Side-chain swaps in a nanobody modelled against a bat LRAT domain-containing protein

The target was an LRAT domain-containing protein from Vespertilionidae.

Target sequence: LAVFLQLREEPNPGDLIEILRFFYSHWALYVGDGYVIHLAPPGENSEAGTHTALGVVNRQLLVEVLGNCSYKVNNHLDHLYKPRPIGEMLRSGKEMIGKKMEYSILSRNCEHFVTDLRYGKAYSRQVRPSVG

Starting nanobody, numbered sequentially along the chain: QVQLVESGGGLVQAGGSLRLSCAASGRTFSIIVMGWFRQAPGKEREFVAAINLDTGKTYYADSVKGRFTISRDNAKNTVYLQMNSLKPEDTAVYYCAAIDVAYGRDGLKGFVYWGQGTQVTVSS

Predicted complex (target, then binder):
Amino acid sequence: LAVFLQLREEPNPGDLIEILRFFYSHWALYVGDGYVIHLAPPGENSEAGTHTALGVVNRQLLVEVLGNCSYKVNNHLDHLYKPRPIGEMLRSGKEMIGKKMEYSILSRNCEHFVTDLRYGKAYSRQVRPSVG
Amino acid sequence: QVQLVESGGGLVQAGGSLRLSCAASGRTFSIIVMGWFRQAPGKEREFVAAINLDTGKTYYADSVKGRFTISRDNAKNTVYLQMNSLKPEDTAVYYCAAIDVAYGRDGLKGFVYWGQGTQVTVSS
């Protein structure tokens, strides 16, 4: 699997990365040089031993976040929204590093975090969870 | 912090059907997958079925494909296992389980919440 990933083009900074876990997807923003910024679930950081509803925004190597999983570049909302300038995406992501945010899969916090970075808040108006 | 409560187990003749239910309660905001495992006496616990609560995608062990159907009712935080064409080999304690993405494990290791189990006995 990793051998075939080496044959793909490197993602561009600002690309949304869909990380394909066995039962679900995790999302990250590619920021260049093999790194991503993502809202990490509470169990992926050293503070996960606390009683937790909080994920942490983290900058990590994509290969570390992937583990044995595959990924794809998936800018799935480009047909609806204009991406922000790349400098704004990266600045916003950098400012968020280390911040703790409520994590909920049914409200798709990890996906919303990165789509907010790429498109701004316009995406969130299409996804309206009626209940948490 | 998350409780899973199974119901619907019992005694049934071979060829018969049962429907198991599992209701989740508590802090369910990071639960993305619910599923079923089973354990027969003297055997290792084995995966039966799972459903992604967001997408509806289902997963089945080979031994139950075509006979069991997992489904969900997100309004009730409940999943169901419809078990048809039951065989004596299906006799086991059936456990509801859930993946909490906050604990960061992939695959079957991601199931970190467990019910207390419900007995299913299939007589010949």
């Amino acid at each position: 699997l990793a051998v075939f990933l080496q044959l793909r083009e490197e993602p561009n900074p600002g690309d949304l990365i869909e990380i394909l876990r066995f039962f679900y997807s995790h999302w990250a923003l590619y920021v260049g040089d093999g790194y991503v910024i993502h809202l990490a679930p509470p169990g992926e950081n050293s503070e996960a031993g606390t009683h937790t509803a909080l994920g942490v925004v983290n900058r990590q190597l994509l290969v570390e976040v992937l583990g044995n999983c595959s990924y794809k570049v998936n800018n799935h909302l480009d047909h609806l929204y204009k991406p922000r300038p790349i400098g704004e995406m990266l600045r916003s992501g950098k400012e968020m590093i280390g911040k703790k945010m409520e994590y909920s899969i049914l409200s798709r916090n990890c996906e919303h975090f990165v789509t907010d970075l790429r498109y701004g808040k316009a995406y969130s108006r299409q996804v309206r969870p009626s209940v948490g | 912090q998350v409780q899973l409560v199974e119901s619907g187990g019992g005694l049934v003749q071979a060829g018969g059907s049962l429907r198991l239910s599992c209701a989740a309660s508590g802090r369910t905001f990071s639960i993305i997958v619910m599923g079923w495992f089973r354990q027969a006496p003297g055997k290792e616990r084995e995966f039966v079925a799972a459903i992604n609560l967001d997408t509806g995608k289902t997963y089945y062990a080979d031994s139950v494909k075509g006979r069991f159907t997992i489904s969900r009712d997100n309004a009730k935080n409940t999943v169901y296992l419809q078990m048809n064409s039951l065989k004596p080999e299906d006799t086991a304690v059936y456990y509801c389980a859930a993946i909490d993405v906050a604990y960061g494990r992939d695959g079957l290791k991601g199931f970190v919440y467990w019910g207390q189990g419900t007995q299913v006995t299939v007589s010949s």

All structures and binding outcomes below are computer predictions, not measurements.

Round 1 tested I99→L in CDR3, and the variant ranked worse than the starting design. The binder's I99 had rested against target F23, whereas the leucine variant could not be placed reliably on the target. The two side chains are equal in size but branch at different points, so shape probably mattered here as well as hydrophobicity. The swap was dropped.

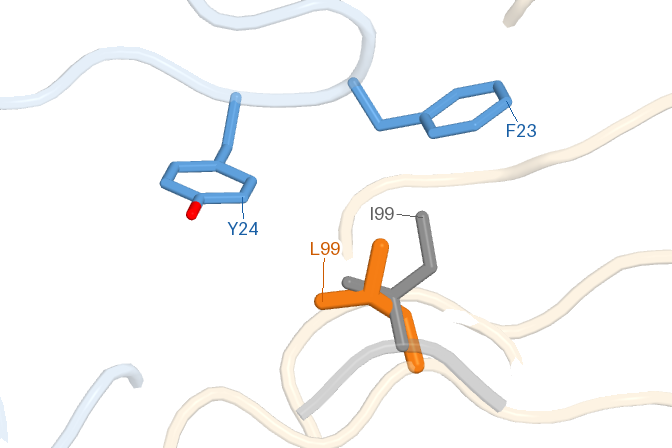
I99→L beside target F23 and Y24, with the old side chain in gray, the new one in orange and target residues in blue. Here and below, any dashes link polar atoms that lie close in one sampled model; the text counts only contacts that most of the models share.

Round 2 combined F29→M + S30→V + Y59→F + V101→P, spanning all three CDRs, and was predicted to bind better. The binder shifted on the target. Its F29 had touched target A53 and S104 and made backbone hydrogen bonds with S104 and I105, but M29 held no consistent contact. V30 only grazed target I105, F59 stayed against F23, and P101 kept the valine's contact with Y24 while losing target Y103 and I105. These contacts did not explain the gain, and no single swap could be credited. All four entered the parent sequence, the best design so far.

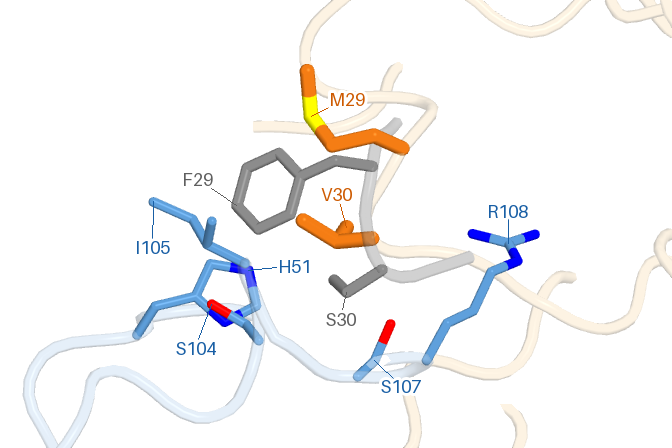
F29→M + S30→V near target H51, S104 and I105, with the old binder laid onto the new pose.

In round 3, I32→P + R105→G ranked far better than the parent sequence. In CDR1, P32 kept the isoleucine's contact with target Y24 and added I105. In CDR3, R105 had only brushed Y24, and the glycine made no lasting contact. The binder moved again, bringing its R27 into a backbone hydrogen bond with target T50 and its M29 against H51 and T52. Proline may have stiffened CDR1 in a useful shape, or losing the long arginine may have let the binder settle. Both swaps were carried forward.

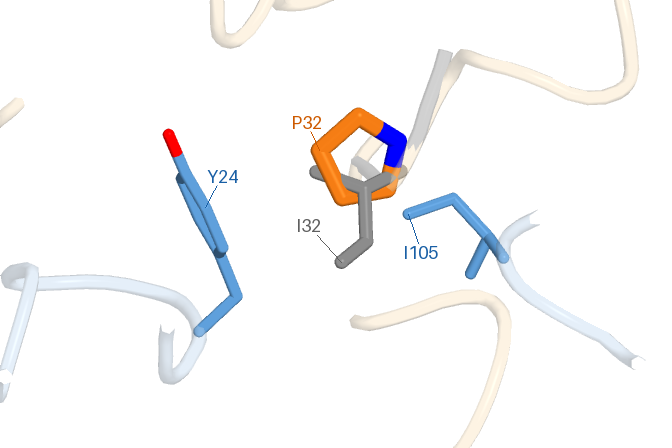
I32→P with target Y24 and I105, the old binder laid onto the new pose.

Round 4 introduced G26→Y + D100→S, and predicted affinity was much lower. The binder's G26 had lain at the edge of target T50 and H51, and D100 at the edge of P42. No dependable complex emerged for the variant. A ring in place of glycine could have distorted the start of CDR1, although the serine's share was unknown. Neither swap was kept.

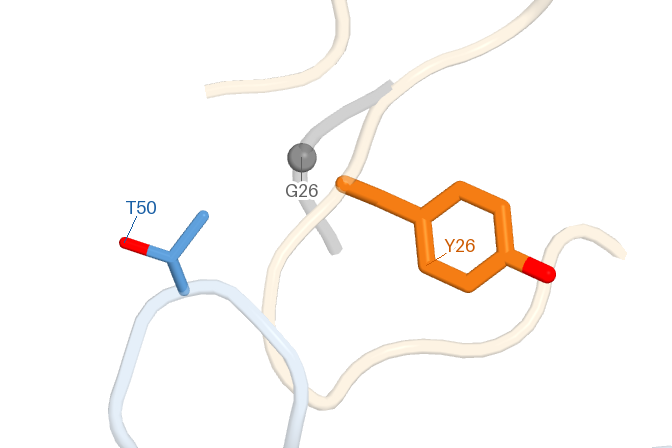
G26→Y near target T50, with the variant laid onto the earlier design's pose.

Round 5, R27→H + N52→Y + I99→T + D100→Y, ranked far worse and was discarded. In the parent sequence, R27 had bonded through its backbone to target T50, N52 in CDR2 had hydrogen-bonded to the backbone of F23, I99 had touched F23, and D100 had skimmed P42. The variant's position was uncertain. Replacing a small amide with a bulky ring and making position 99 more polar could each have disturbed the fit around F23.

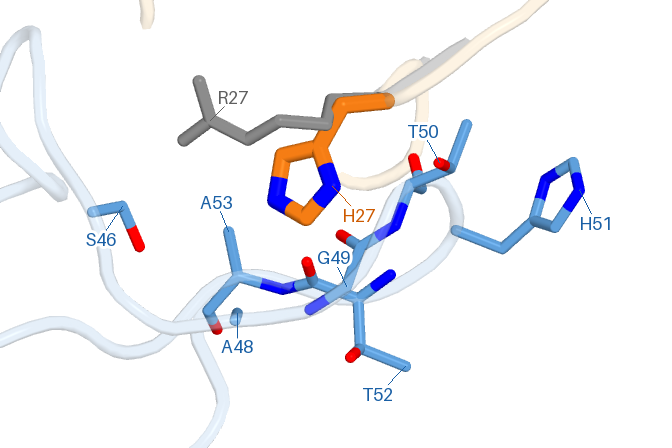
R27→H near target T50, H51 and T52, with the variant laid onto the earlier design's pose.

The single CDR1 swap V33→I in round 6 was predicted to bind much more weakly. The binder's V33 had sat against both target F23 and Y24, and with isoleucine no convincing binding mode remained. Only a methylene group had been added, which suggested that there was little spare room beside these rings. Valine stayed.

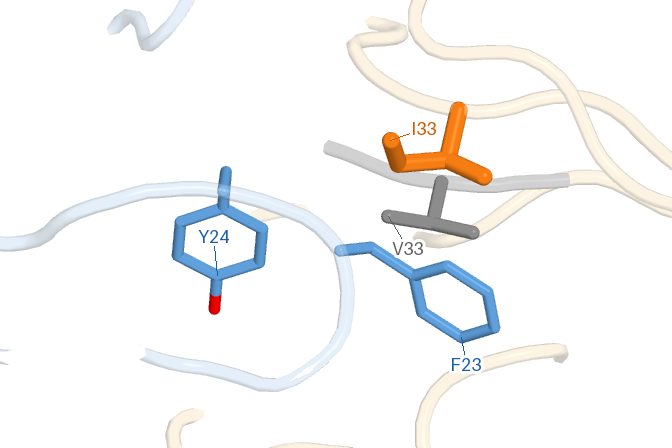
V33→I beside target F23 and Y24.

Round 7 paired F59→L + Y103→I, and the result ranked far below the parent sequence. F59 in CDR2 had lain against target F23, while the binder's Y103 in CDR3 had scarcely reached target E44. The variant had no reliable placement. Leucine may have been a poor substitute for a flat ring against F23, but the second swap left the cause open. Both were dropped.

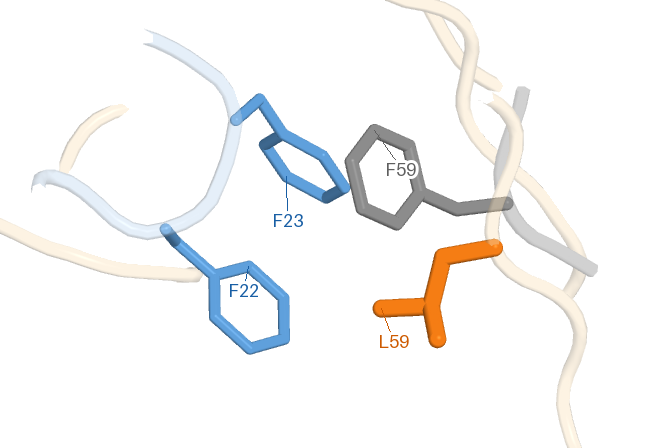
F59→L beside target F22 and F23.

For round 8, V33→H + F59→L + D100→N + G107→N, predicted affinity was far lower, and the set was rejected. The binder's V33 and F59 had both contacted target F23, with V33 also meeting Y24. D100 had been marginal to target P42, and G107 to F22 and F23. No trustworthy complex was obtained. Larger polar residues at 33 and 107 plausibly crowded this aromatic patch, though no swap was isolated.

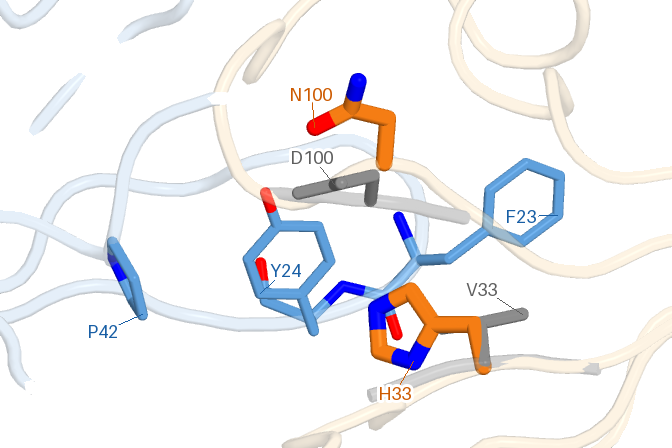
V33→H + D100→N near target F23, Y24 and P42, with the variant laid onto the earlier design's pose.

Round 9 tested F111→Y in CDR3, which was predicted to bind far worse. The binder's F111 had touched target F23, but the tyrosine made no stable contact with the target. Also lost were the backbone bond from binder R27 to target T50 and the contacts of binder A102 and D106 with target P41 and R21, respectively. The added hydroxyl was probably hard to accommodate in these nonpolar surroundings. Phenylalanine was retained.

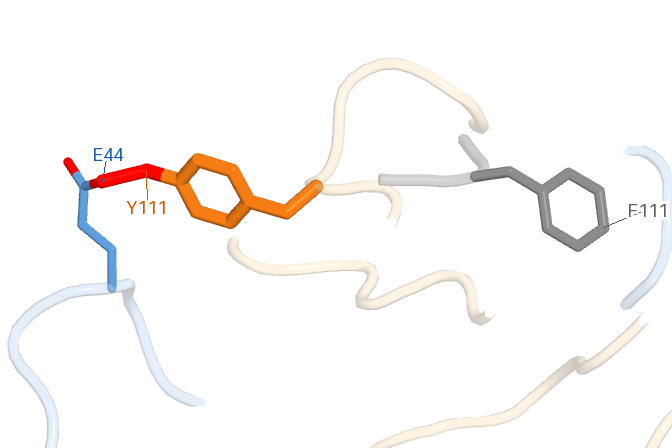
F111→Y with target E44, the old binder laid onto the new pose.

In round 10, G26→V ranked far worse. The valine did not engage the target, and the binder shifted. Its Y103 gained a hydrogen bond to target E44, but R27 lost its backbone bond to T50, and M29 left H51 and T52. Since the glycine had made little contact itself, its value probably lay in its small size or backbone freedom, which would also fit round 4. The parent sequence was unchanged.

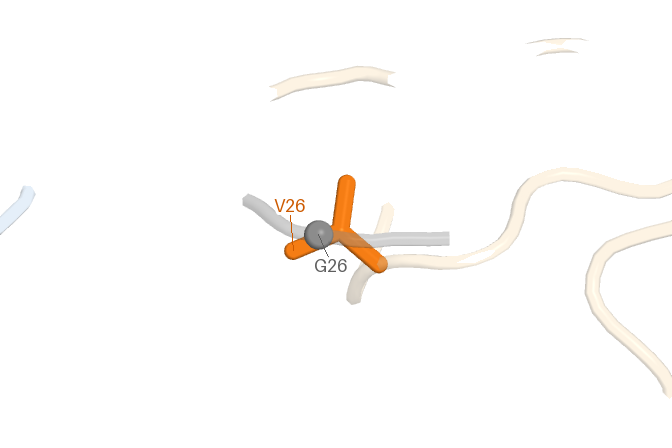
G26→V, with the old binder laid onto the new pose and no target residue close enough to be drawn.

Round 11 brought I31→F + I99→T, and the variant was predicted to bind much more weakly. I31 in CDR1 had only grazed target I105, whereas I99 had pressed on F23. The complex could no longer be modelled with confidence. Threonine keeps isoleucine's branching but is shorter and polar, so it may have covered F23 poorly; the larger ring at 31 could also have contributed. Neither was adopted.

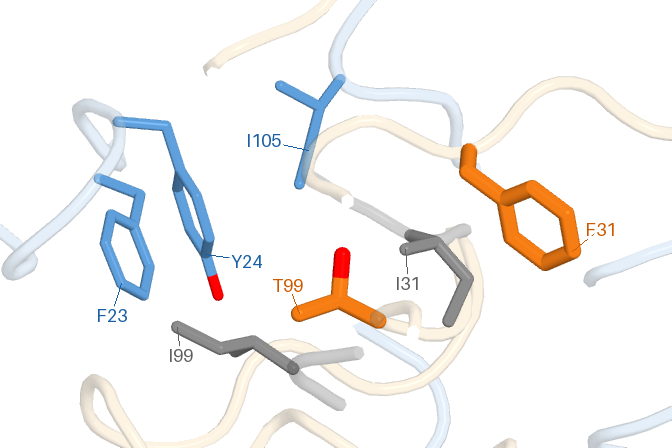
I99→T + I31→F near target F23, Y24 and I105.

Round 12, V30→S + P32→Y + A102→Y + D106→S, ranked far worse and was set aside. All four binder positions had been in contact with the target: V30 with P42 and Y103, P32 with Y24 and I105, and A102 with P41. D106 had touched R21 and C69 and hydrogen-bonded to the backbone of F22. The variant found no reliable position. Large rings in place of compact residues may have clashed, and the serines may have offered too little contact.

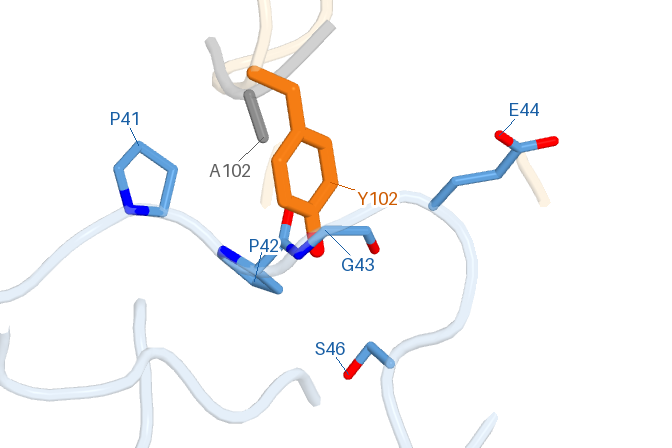
A102→Y near target P41, P42 and E44, with the variant laid onto the earlier design's pose.

With V112→K in round 13, predicted affinity was higher. Neither valine nor lysine at this CDR3 position contacted the target consistently. Elsewhere, binder V30 exchanged target P42 for A53, M29 lost target S104, and P101 lost Y24. These changes did not account for the improvement, which may have arisen indirectly through loop shape or surface charge. The variant became the parent sequence.

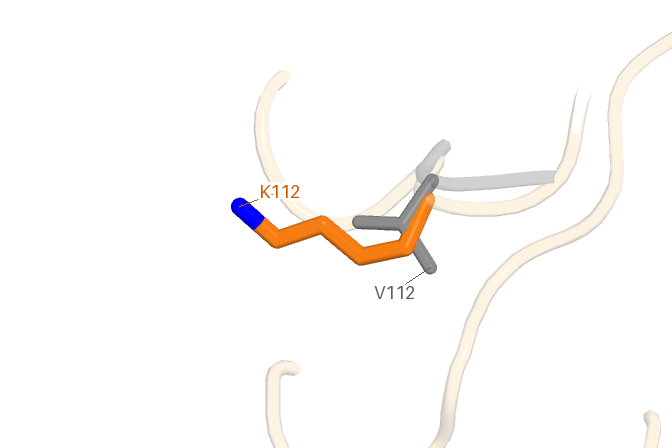
V112→K, with no target residue close enough to be drawn.

Round 14 made the CDR3 swaps P101→F + G104→E, which ranked far worse. The binder's P101 had rested on target P41, and G104 had lain just within reach of R21, Y24 and C69. No credible complex was predicted. Replacing both a proline and a glycine with large residues could have reshaped the loop, outweighing any attraction between the glutamate and target R21. Both were discarded.

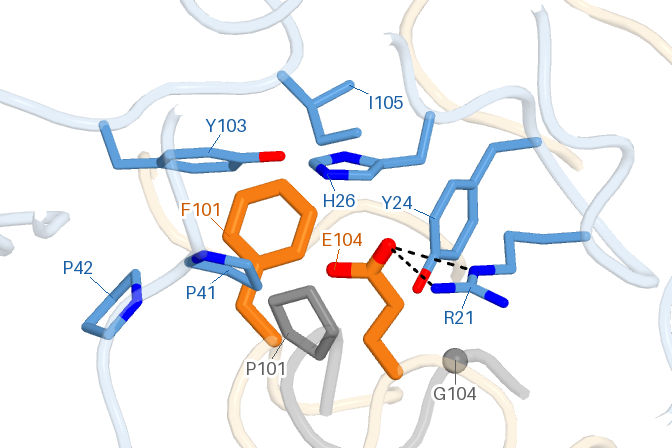
P101→F + G104→E near target R21, Y24, P41 and P42.

The CDR2 swap N52→D in round 15 was predicted to bind far more weakly. The binder's N52 had hydrogen-bonded to the backbone of target F23, and the aspartate variant could not be placed with any certainty. Aspartate has nearly the same shape but is charged and lacks the amide's hydrogen-bond donor. This pointed to a need for a small neutral donor, consistent with round 5. Asparagine stayed.

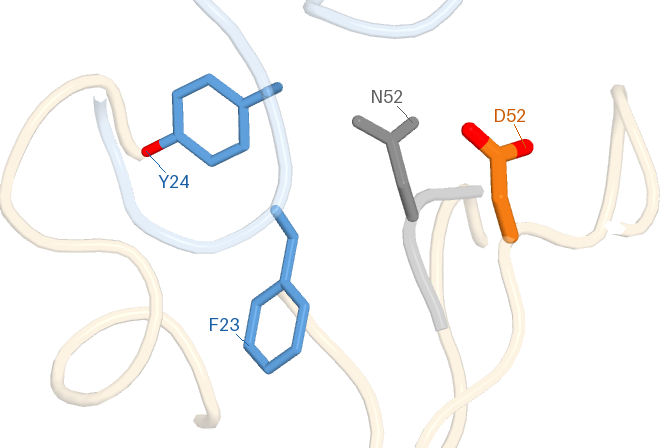
N52→D beside target F23 and Y24.

Round 16, F59→Y + G105→A, ranked about the same as the parent sequence. The binder's Y59 met target F23 as the phenylalanine had, while A105 lost the glycine's faint contacts with R21, N68 and C69. Binder M29 regained target S104, P101 regained Y24, and V30 returned from A53 to P42. Position 59 thus appeared to tolerate a hydroxyl, unlike position 111. The swaps were not carried forward.

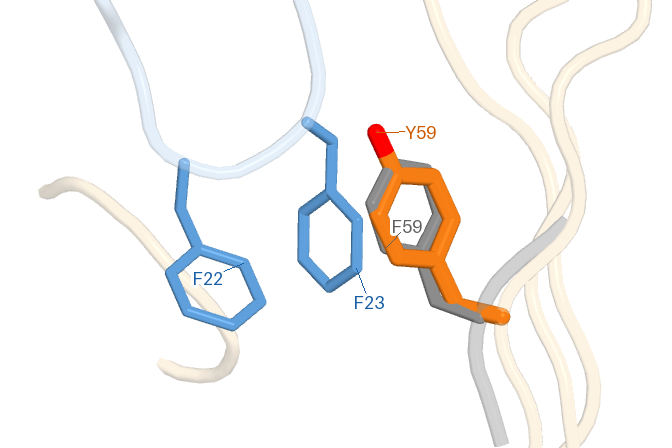
F59→Y beside target F22 and F23.

Round 17 combined G26→E + I31→L + F59→I + L108→Y, and predicted affinity was much lower. The binder's G26 had made no regular contact and I31 had brushed target I105, while F59 and L108 had both touched F23. The variant's placement was unreliable. Losing the glycine, removing the ring at 59 or enlarging position 108 could each have been responsible. None of the swaps was kept.

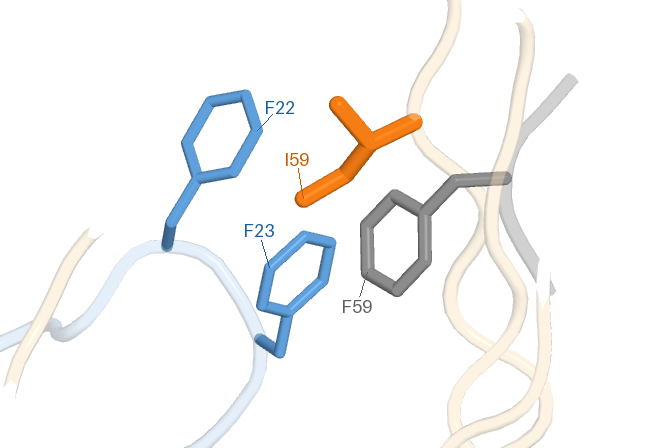
F59→I beside target F22 and F23.

The best design was that of round 13, carrying F29→M + S30→V + I32→P + Y59→F + V101→P + R105→G + V112→K. It ranked far better than the starting nanobody, and its interface was predicted with confidence.

Final sequence: QVQLVESGGGLVQAGGSLRLSCAASGRTMVIPVMGWFRQAPGKEREFVAAINLDTGKTFYADSVKGRFTISRDNAKNTVYLQMNSLKPEDTAVYYCAAIDPAYGGDGLKGFKYWGQGTQVTVSS

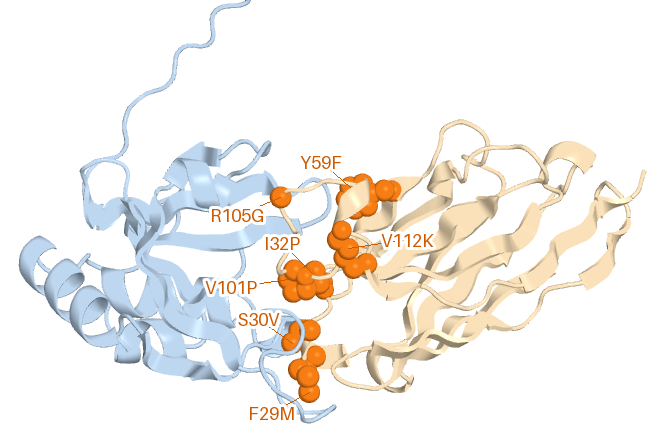
The whole final complex, with the target in pale blue, the binder in pale orange and side chains that differ from the start as orange spheres.

Overall, the predictions favored a close, largely nonpolar enclosure of target F23, formed by binder V33, F47, A50, F59, I99, L108 and F111, with N52 bonding to its backbone. Single swaps supported valine at 33, asparagine at 52, isoleucine at 99 and phenylalanine at 111. Either phenylalanine or tyrosine served at 59, where aliphatic residues appeared only in poorly ranked combinations.

Around this core, the favored design used compact nonpolar residues, with binder P32 on target Y24 and I105, V30 on A53 and Y103, and P101 on P41. Binder R27 and M29 met target H51, and M29 made a backbone bond to I105. Binder D54 formed a salt bridge with target R108 but was never varied. The predictions also favored glycine at binder position 26 and lysine at 112, neither through a steady contact. They argued against replacing that glycine and against even small changes around target F23, such as extra bulk at 33, charge at 52, altered branching at 99 or a hydroxyl at 111.